# A minibinder for a Pneumocystis oxidized purine nucleoside triphosphate hydrolase

Target, the hydrolase or possibly one domain of it: MADTNNKSSHIQTKQYTLVFPYNAKNTHVLLGLKKRGFGVGKWNGFGGKVKENESINACAARELKEECGIEDAVLKKKAILFLTWEESTSIIEIHVYKATQFHSEPIESEEMKPQWFSVDPFAQNHIPYDKMWEEARIWYQEFQKGQKFILYVLFKGNIDTPKDGSSIINFRLIHVEDIYNYTYADYIS

Starting binder, 66 residues: MAELREYTVEFTPRDPSQSRKVIVIAYPRTMPEVTEEEVKEVALGILFDPADRERVLKEYDVTVRQ

This is the structural model for those sequences.
Amino acid sequence: MADTNNKSSHIQTKQYTLVFPYNAKNTHVLLGLKKRGFGVGKWNGFGGKVKENESINACAARELKEECGIEDAVLKKKAILFLTWEESTSIIEIHVYKATQFHSEPIESEEMKPQWFSVDPFAQNHIPYDKMWEEARIWYQEFQKGQKFILYVLFKGNIDTPKDGSSIINFRLIHVEDIYNYTYADYIS
Amino acid sequence: MAELREYTVEFTPRDPSQSRKVIVIAYPRTMPEVTEEEVKEVALGILFDPADRERVLKEYDVTVRQ
């Protein structure tokens, strides 16, 4: 398993952002349907890999604009997710943001079809959990409540293995009052 | 690192052929205390769709321990 010391030549952390835009009343969230390529047919927030020499916050803003055209949003980080697999040496680190207070209209692209979904679990246009990436279910409801948290998950298999609730080996969700850059090592030791 | 209050929520299926599920949820001691019922609701939301809540409570015994 990963060493708790600050060394990483054997363990590669890949940093990503994921942004969920909300309407002013917090009654609806914007998700994007992947129209082609990897993940086609899945709904998610907007995001991608943090580039070299790019801050995590800058990545969140860039990916949101690129994928659905939203510019001018207020971005607030609410969670950091550490996803690990028993058979992989990589750690996937996802910084999850809420986006609000924007006037830009979402734009459909060749890659993404944005659509508003109700956060009300009994609405007909409720968030389509069964058509999202399986791991979104394990944290999204805490995120929607406005909670700030750090999540650690160990899945069986490797990064390419299908993930659902039964694939979880270890799960630890830690609520925090302030969100700042935590590392995987901060919580192993 | 802040000292933590940790809660272990166990979902024990009434059907013994199904697997038990265990979720750990932690709060720093500096945050207000939460009730066991609040923690149970968090764990339910993690594992199951909100629309399935009534079915899940019929199918599992749900316990919380510190």
């Amino acid at each position: 398993m990963a060493d708790t010391n600050n060394k990483s030549s054997h363990i590669q952390t890949k940093q990503y952002t994921l942004v969920f835009p909300y309407n002013a009343k917090n009654t609806h969230v914007l998700l994007g349907l992947k129209k082609r390529g990897f993940g086609v047919g899945k709904w998610n927030g907007f995001g991608g890999k943090v580039k070299e020499n790019e801050s995590i916050n800058a990545c969140a803003a860039r990916e949101l604009k690129e994928e659905c055209g939203i510019e001018d949003a207020v971005l607030k980080k609410k969670a950091i997710l550490f996803l690990t697999w028993e058979e992989s040496t990589s750690i996937i680190e996802i910084h999850v943001y809420k986006a609000t207070q924007f006037h830009s209209e979402p734009i459909e692209s060749e890659e993404m079809k944005p659509q508003w979904f109700s956060v009300d679990p009994f609405a007909q246009n409720h968030i389509p959990y069964d058509k999202m990436w399986e791991e979104a279910r394990i944290w999204y409801q805490e995120f929607q409540k406005g909670q700030k948290f750090i999540l650690y998950v160990l899945f069986k298999g490797n990064i390419d293995t299908p993930k659902d609730g039964s694939s979880i080996i270890n799960f630890r969700l830690i609520h925090v009052e302030d969100i700042y850059n935590y590392t995987y090592a901060d919580y192993i030791s | 690192m802040a000292e933590l209050r940790e809660y272990t929520v166990e979902f024990t299926p009434r059907d013994p052929s199904q697997s038990r599920k265990v979720i750990v949820i932690a709060y720093p001691r500096t945050m207000p205390e939460v009730t066991e019922e609040e923690v149970k609701e968090v764990a339910l939301g993690i594992l199951f769709d909100p629309a399935d809540r009534e079915r899940v409570l019929k199918e599992y015994d749900v316990t919380v321990r510190q």

The site combines a target strand, Phe171 to His175, with a neighboring helix bearing Ile138, Gln141 and Glu142. The binder's second strand pairs with the target strand through backbone hydrogen bonds, while its first helix lies against the target helix.

All structures and outcomes here are computational, coming from prediction rather than from any assay. Each variant is made from the best design so far, called the parent, and compared with it. Edited residues always belong to the binder.

## 1. Binder positions 25 and 46

With methionine in place of Ile25 and arginine in place of Ile46, computed binding is far weaker. In the parent, Ile25 only grazes the target's Leu173 and His175, while Ile46 rests against its Ile138 and Phe171. The variant has no reliable pose. A charged arginine seems ill suited to that nonpolar patch, but either edit could be responsible. The parent stays.

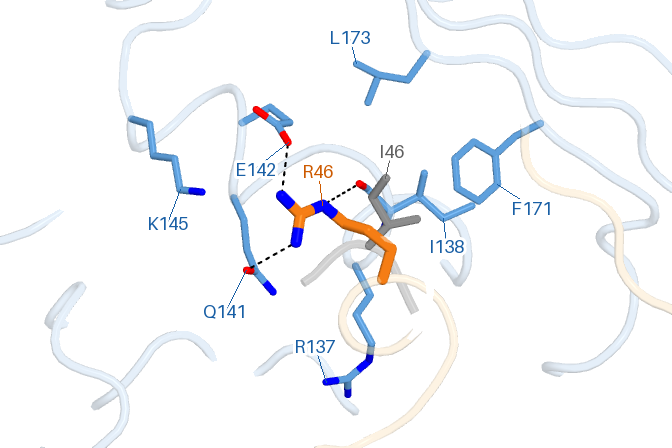
Arginine in place of Ile46 near the target's Ile138 and Phe171, with the old side chain gray, the new one orange and target residues blue. These views use one predicted model apiece and draw its polar contacts as dashes; the text follows the consensus of the predictions, so the two can differ.

## 2. Binder position 45

Glutamate in place of Gly45 is predicted to disfavor binding. The glycine, in the first helix, hardly meets the target's Arg137 and Gln141. Glutamate forms a salt bridge with the target's Lys145 but also comes close to its Glu142, and repulsion between the acids may outweigh the gain. The edit is dropped.

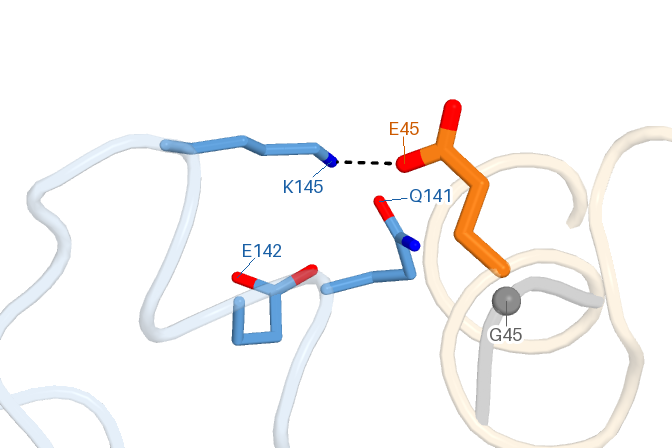
Glutamate in place of Gly45, with the target's Gln141, Glu142 and Lys145.

## 3. Binder position 45

With leucine in place of Gly45, the target is expected to be bound about as well as by the parent. Leucine settles against the target's Gln141, so there is room for a side chain, and glutamate's difficulty was probably its charge. Nonpolar contact with this polar residue apparently adds little, and glycine stays.

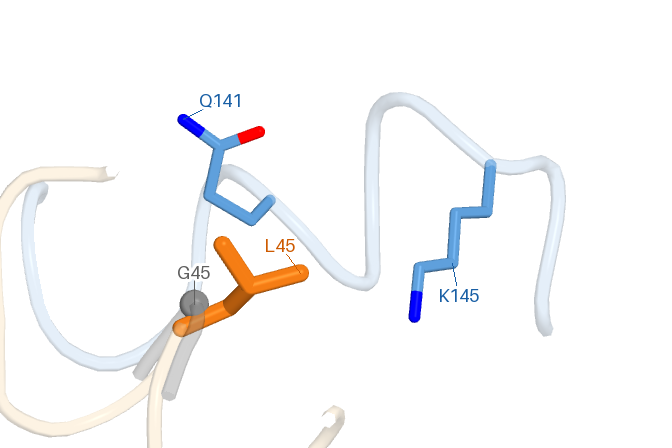
Leucine in place of Gly45, with the target's Gln141 and Lys145.

## 4. Binder position 49

For proline in place of Asp49, predicted binding holds roughly steady. This loop aspartate brushes the target's Tyr129 and Arg137, and proline brushes Tyr129 and Gln141. One marginal contact replaces another, which may explain the indifference. The parent is retained.

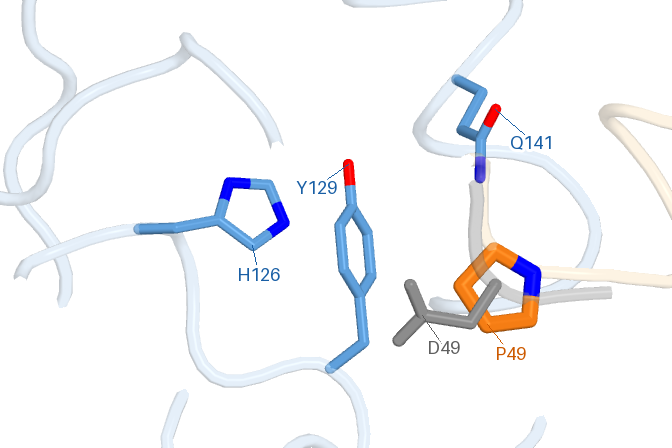
Proline in place of Asp49, with the target's His126, Tyr129 and Gln141.

## 5. Binder positions 25 and 26

With valine in place of Ile25 and leucine in place of Ala26, the binder's modelled hold on the target loosens greatly. Ala26 is central to the strand pairing: its backbone hydrogen-bonds with the target's Leu173 and His175, and it nestles against Ile174. The variant cannot be placed with confidence. Leucine might crowd the paired strands, although this comparison does not separate the edits. Neither is kept.

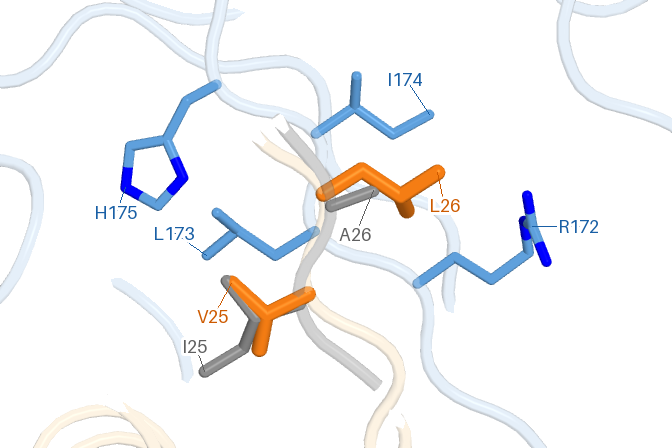
Leucine in place of Ala26 and valine in place of Ile25, beside target residues Arg172 to His175.

## 6. Binder position 46

The model gives improved binding for valine in place of Ile46. Isoleucine contacts the target's Ile138 and Phe171, whereas valine, shorter by a carbon, keeps only Phe171. Losing a contact does not itself explain a gain; perhaps the smaller nonpolar side chain lets the helix seat more comfortably. This variant becomes the parent.

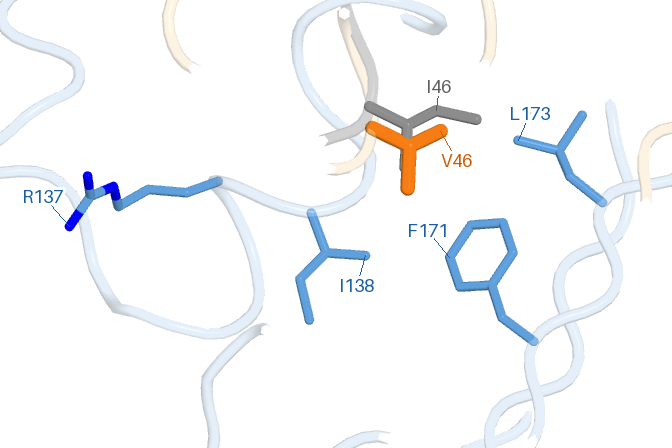
Valine in place of Ile46, with the target's Arg137, Ile138, Phe171 and Leu173.

## 7. Binder positions 30 and 42

Computed binding is much weaker with histidine in place of Thr30 and asparagine in place of Val42. Histidine preserves the loop threonine's hydrogen bond to the target's Glu177 and adds packing there. Asparagine trades valine's packing against the target's Glu142 for a hydrogen bond. These reasonable-looking contacts do not account for so large a loss. Both edits are discarded.

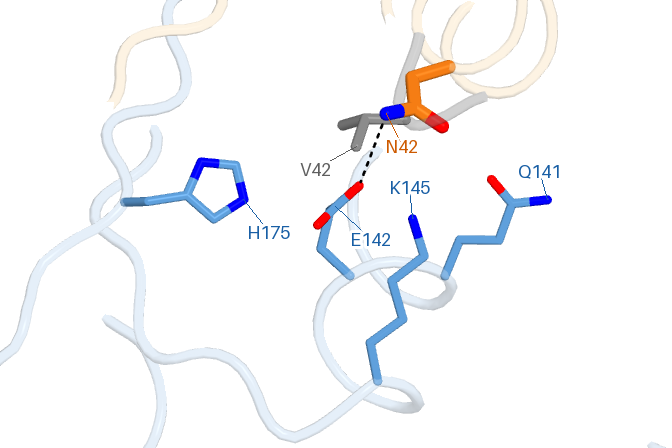
Asparagine in place of Val42, with the target's Gln141, Glu142, Lys145 and His175.

## 8. Binder position 27

Alanine in place of Tyr27 strongly disfavors binding in the prediction. The tyrosine, on the pairing strand, lies against the target's His175, and without it no dependable pose emerges. Since this edit stands alone, the side chain clearly matters to the model, plausibly because its broad ring covers the histidine as a methyl group cannot. Tyrosine stays.

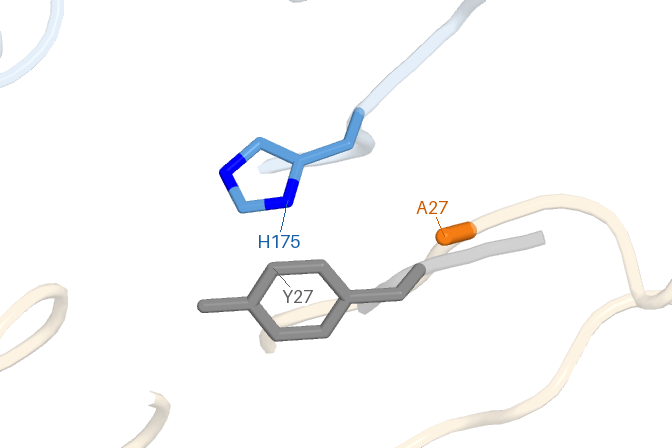
Alanine in place of Tyr27, with the target's His175.

## 9. Binder positions 24 and 27

Given threonine in place of Val24 and arginine in place of Tyr27, the target is predicted to be bound less well than by the parent. Threonine keeps valine's backbone bonds with the target's Phe171 and Leu173 and its packing on Arg172. Arginine hydrogen-bonds to the target's His175, perhaps partly standing in for the ring.

Elsewhere, the binder's Met31 gains contact with His175 and Val176, but its Leu4 leaves Ile174, and hydrogen bonds from its Ala26 to His175 and its Thr30 to Glu177 are lost. This rearrangement may be the cost, though it cannot be assigned to either edit. The parent stands.

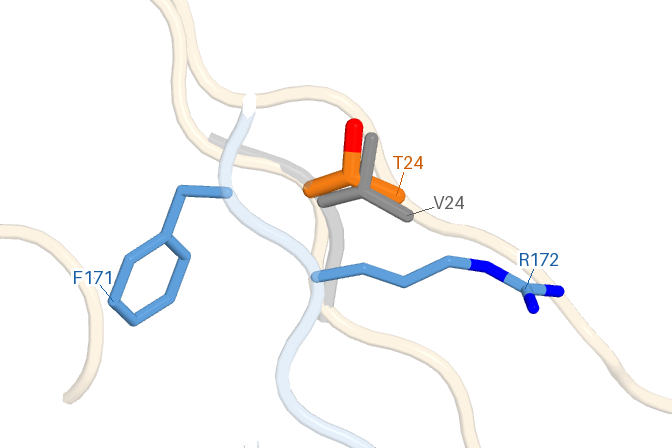
Threonine in place of Val24, with the target's Phe171 and Arg172.

## 10. Binder positions 1 and 24

For glutamine in place of Met1 and tryptophan in place of Val24, predicted binding worsens. The parent's methionine lies on the target's Ile174 and Tyr182, while glutamine finds no lasting partner. Tryptophan retains valine's contacts and reaches Ile174, but the binder loses Leu4's packing there and Glu6's salt bridge with the target's Arg172. The bulky ring may displace these neighbors, although glutamine could also contribute. Neither edit is adopted.

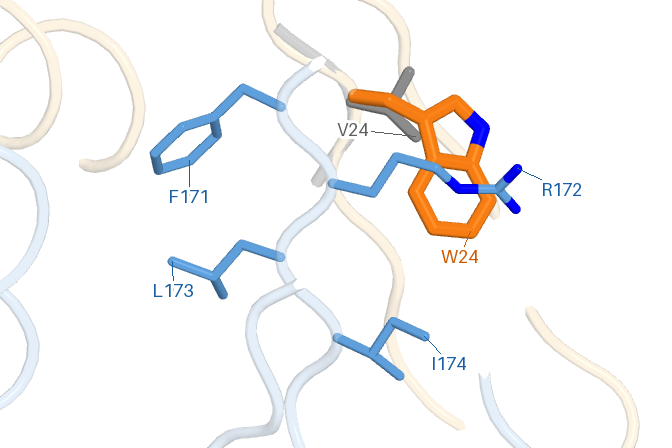
Tryptophan in place of Val24, beside target residues Phe171 to Ile174.

## 11. Binder positions 25 and 46

With valine in place of Ile25 and isoleucine in place of Val46, the computed hold loosens. Position 25 remains peripheral, losing a faint touch on the target's Phe171. Isoleucine regains the target's Ile138, yet the result agrees with the preference for valine in variant 6. The parent is unchanged.

This sequence differs from variant 5 only at position 26, and it does yield a pose, which implicates leucine in that earlier collapse.

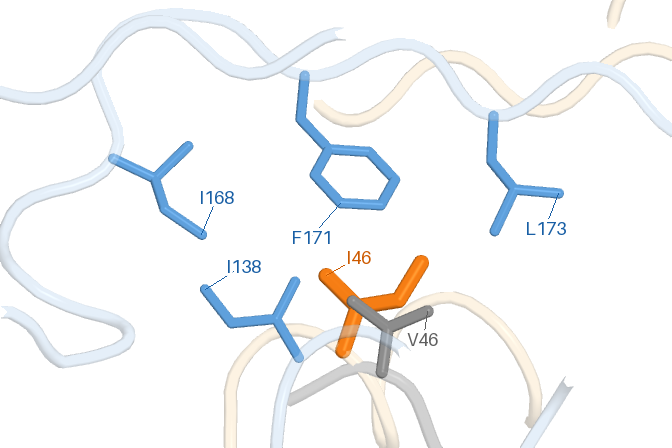
Isoleucine in place of Val46, with the target's Ile138, Ile168, Phe171 and Leu173.

## 12. Binder positions 4 and 27

The model gives severely impaired binding for arginine in place of Leu4 and isoleucine in place of Tyr27. The parent's packing on the target's Ile174 and His175, respectively, gives way to no credible pose. Arginine brings charge to a nonpolar contact and isoleucine lacks the flat ring, so either could be at fault. Both are set aside.

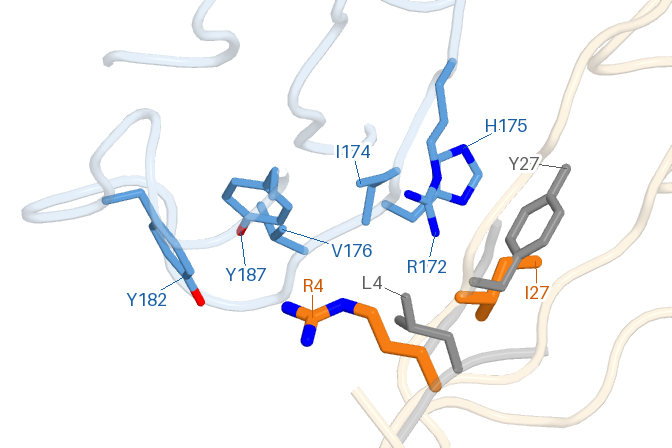
Arginine in place of Leu4 and isoleucine in place of Tyr27, near the target's Arg172, Ile174, His175 and Tyr187.

## 13. Binder positions 1 and 27

Computed binding is far weaker with valine in place of Met1 and proline in place of Tyr27. Methionine had rested on the target's Ile174 and Tyr182, and tyrosine on its His175; the variant's placement is uncertain. Proline removes the aromatic ring and fits strands poorly, making it the likelier cause, but valine is not tested alone. The parent stays.

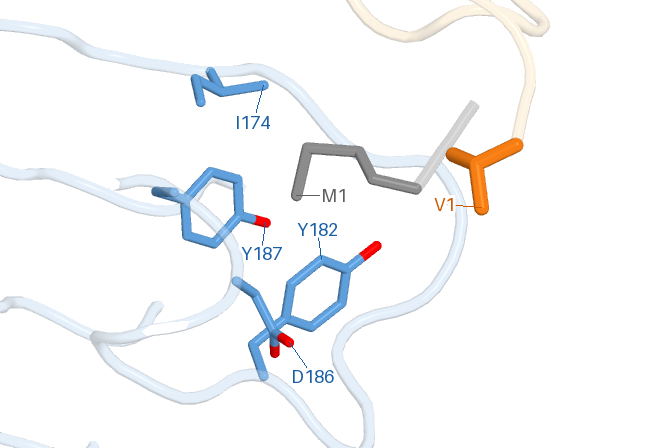
Valine in place of Met1, overlaid on the parent's pose, with the target's Ile174, Tyr182, Asp186 and Tyr187.

## 14. Binder positions 21 and 49

Arginine in place of Lys21, together with leucine in place of Asp49, is predicted to favor binding. The strand lysine has no consistent partner, whereas arginine just reaches the target's Gly165 and Ser166. In this parent Asp49 forms a salt bridge with the target's Arg137; leucine instead packs against Arg137 and Tyr129. Covering an aromatic ring may be worth more than an exposed ion pair, though the credit cannot be divided. Both edits are carried forward.

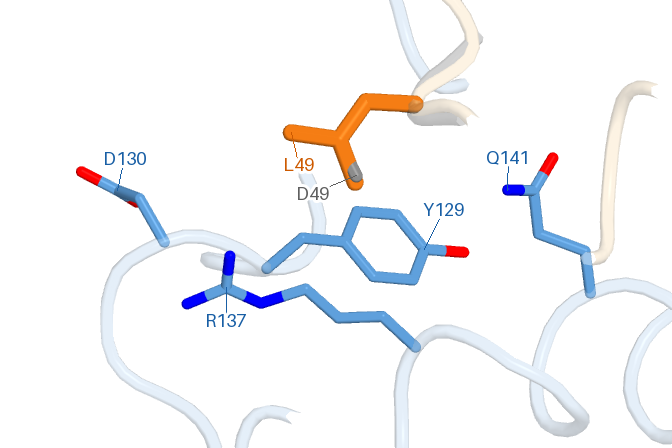
Leucine in place of Asp49, with the target's Tyr129, Asp130, Arg137 and Gln141.

## 15. Binder positions 4 and 45

With isoleucine in place of Leu4 and proline in place of Gly45, the target is expected to be bound far less well than by the parent. Isoleucine gives up the target's Ile174 and merely skims Arg172. Proline packs on the target's Gln141, replacing glycine's backbone hydrogen bond to it.

The binder also loses Phe48's backbone bond to Gln141, Leu49's contact with Tyr129 and Pro50's with Pro121. Proline may distort the helix and the loop after it, but the loss at position 4 could matter too. Neither edit survives.

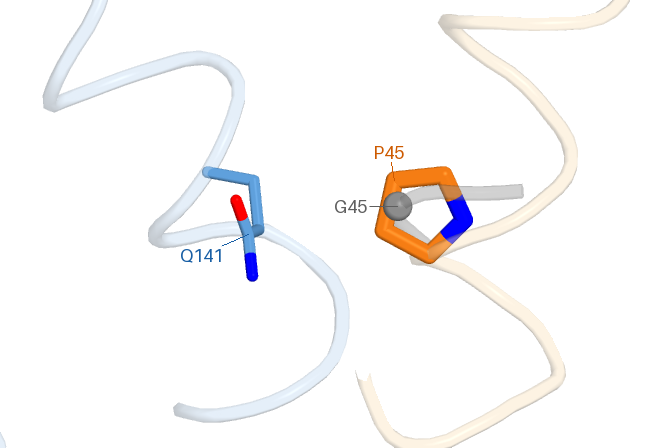
Proline in place of Gly45, with the target's Gln141.

## 16. Binder positions 1 and 6

For lysine in place of Met1 and aspartate in place of Glu6, predicted binding improves. In this parent, methionine only skims the target's Ile174, Tyr182 and Asp186. Lysine lies against Asp186, where opposite charges may help, and the shorter aspartate preserves the salt bridge with the target's Arg172.

Farther away, the binder's Val46 gains a backbone hydrogen bond to Arg137 and its Leu49 reaches Asp130, while its Phe48 loses the bond to Gln141 and its Pro50 leaves Pro121 and Gln141. The gain may therefore reflect a broader reseating, attributable to neither edit alone. Both are kept.

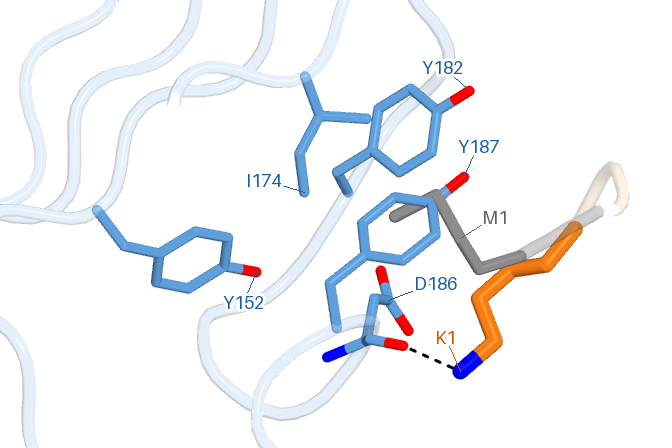
Lysine in place of Met1, with the target's Ile174, Tyr182, Asp186 and Tyr187.

## What the target wants from a binder

The best design is variant 16, carrying Lys1, Asp6, Arg21, Val46 and Leu49. Its interface is confidently modelled, and it is predicted to bind far better than the starting design.

Final binder: KAELRDYTVEFTPRDPSQSRRVIVIAYPRTMPEVTEEEVKEVALGVLFLPADRERVLKEYDVTVRQ

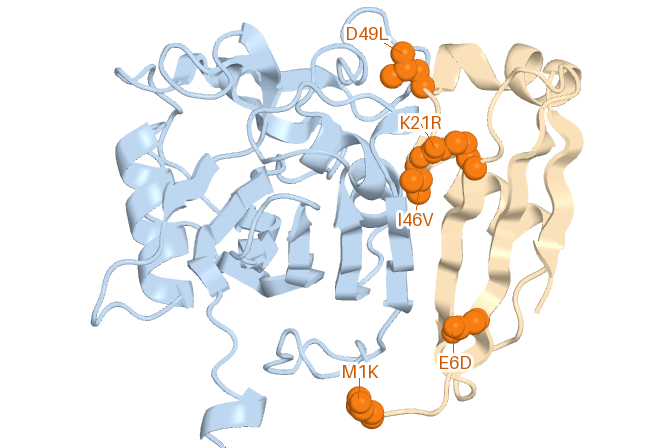
The whole final complex, with the target pale blue, the binder pale orange and side chains that differ from the start as orange spheres.

The predictions favor an intact backbone pairing between the binder's Val24 and Ala26 and the target's Phe171, Leu173 and His175. They favor a small side chain at 26 and tyrosine at 27 against His175. Alongside, the best design keeps Leu4 on the target's Ile174 and Tyr187, and an acid at 6 facing Arg172.

On the helical side, the preference is for compact, nonpolar valine at 46 against the target's Phe171, while position 45 accepts glycine or leucine. At the margins, the binder's Leu49 meets Tyr129 and Asp130, its Arg21 hydrogen-bonds to the Gly165 backbone, and its Lys1 meets Asp186, each supported only as part of a paired edit.

The predictions argue against glutamate at 45 near the target's Glu142, bulk at 26 and loss of the ring at 27. Less certainly, because other edits accompany them, they discourage arginine at 4 or 46, tryptophan at 24, and proline within the pairing strand or first helix.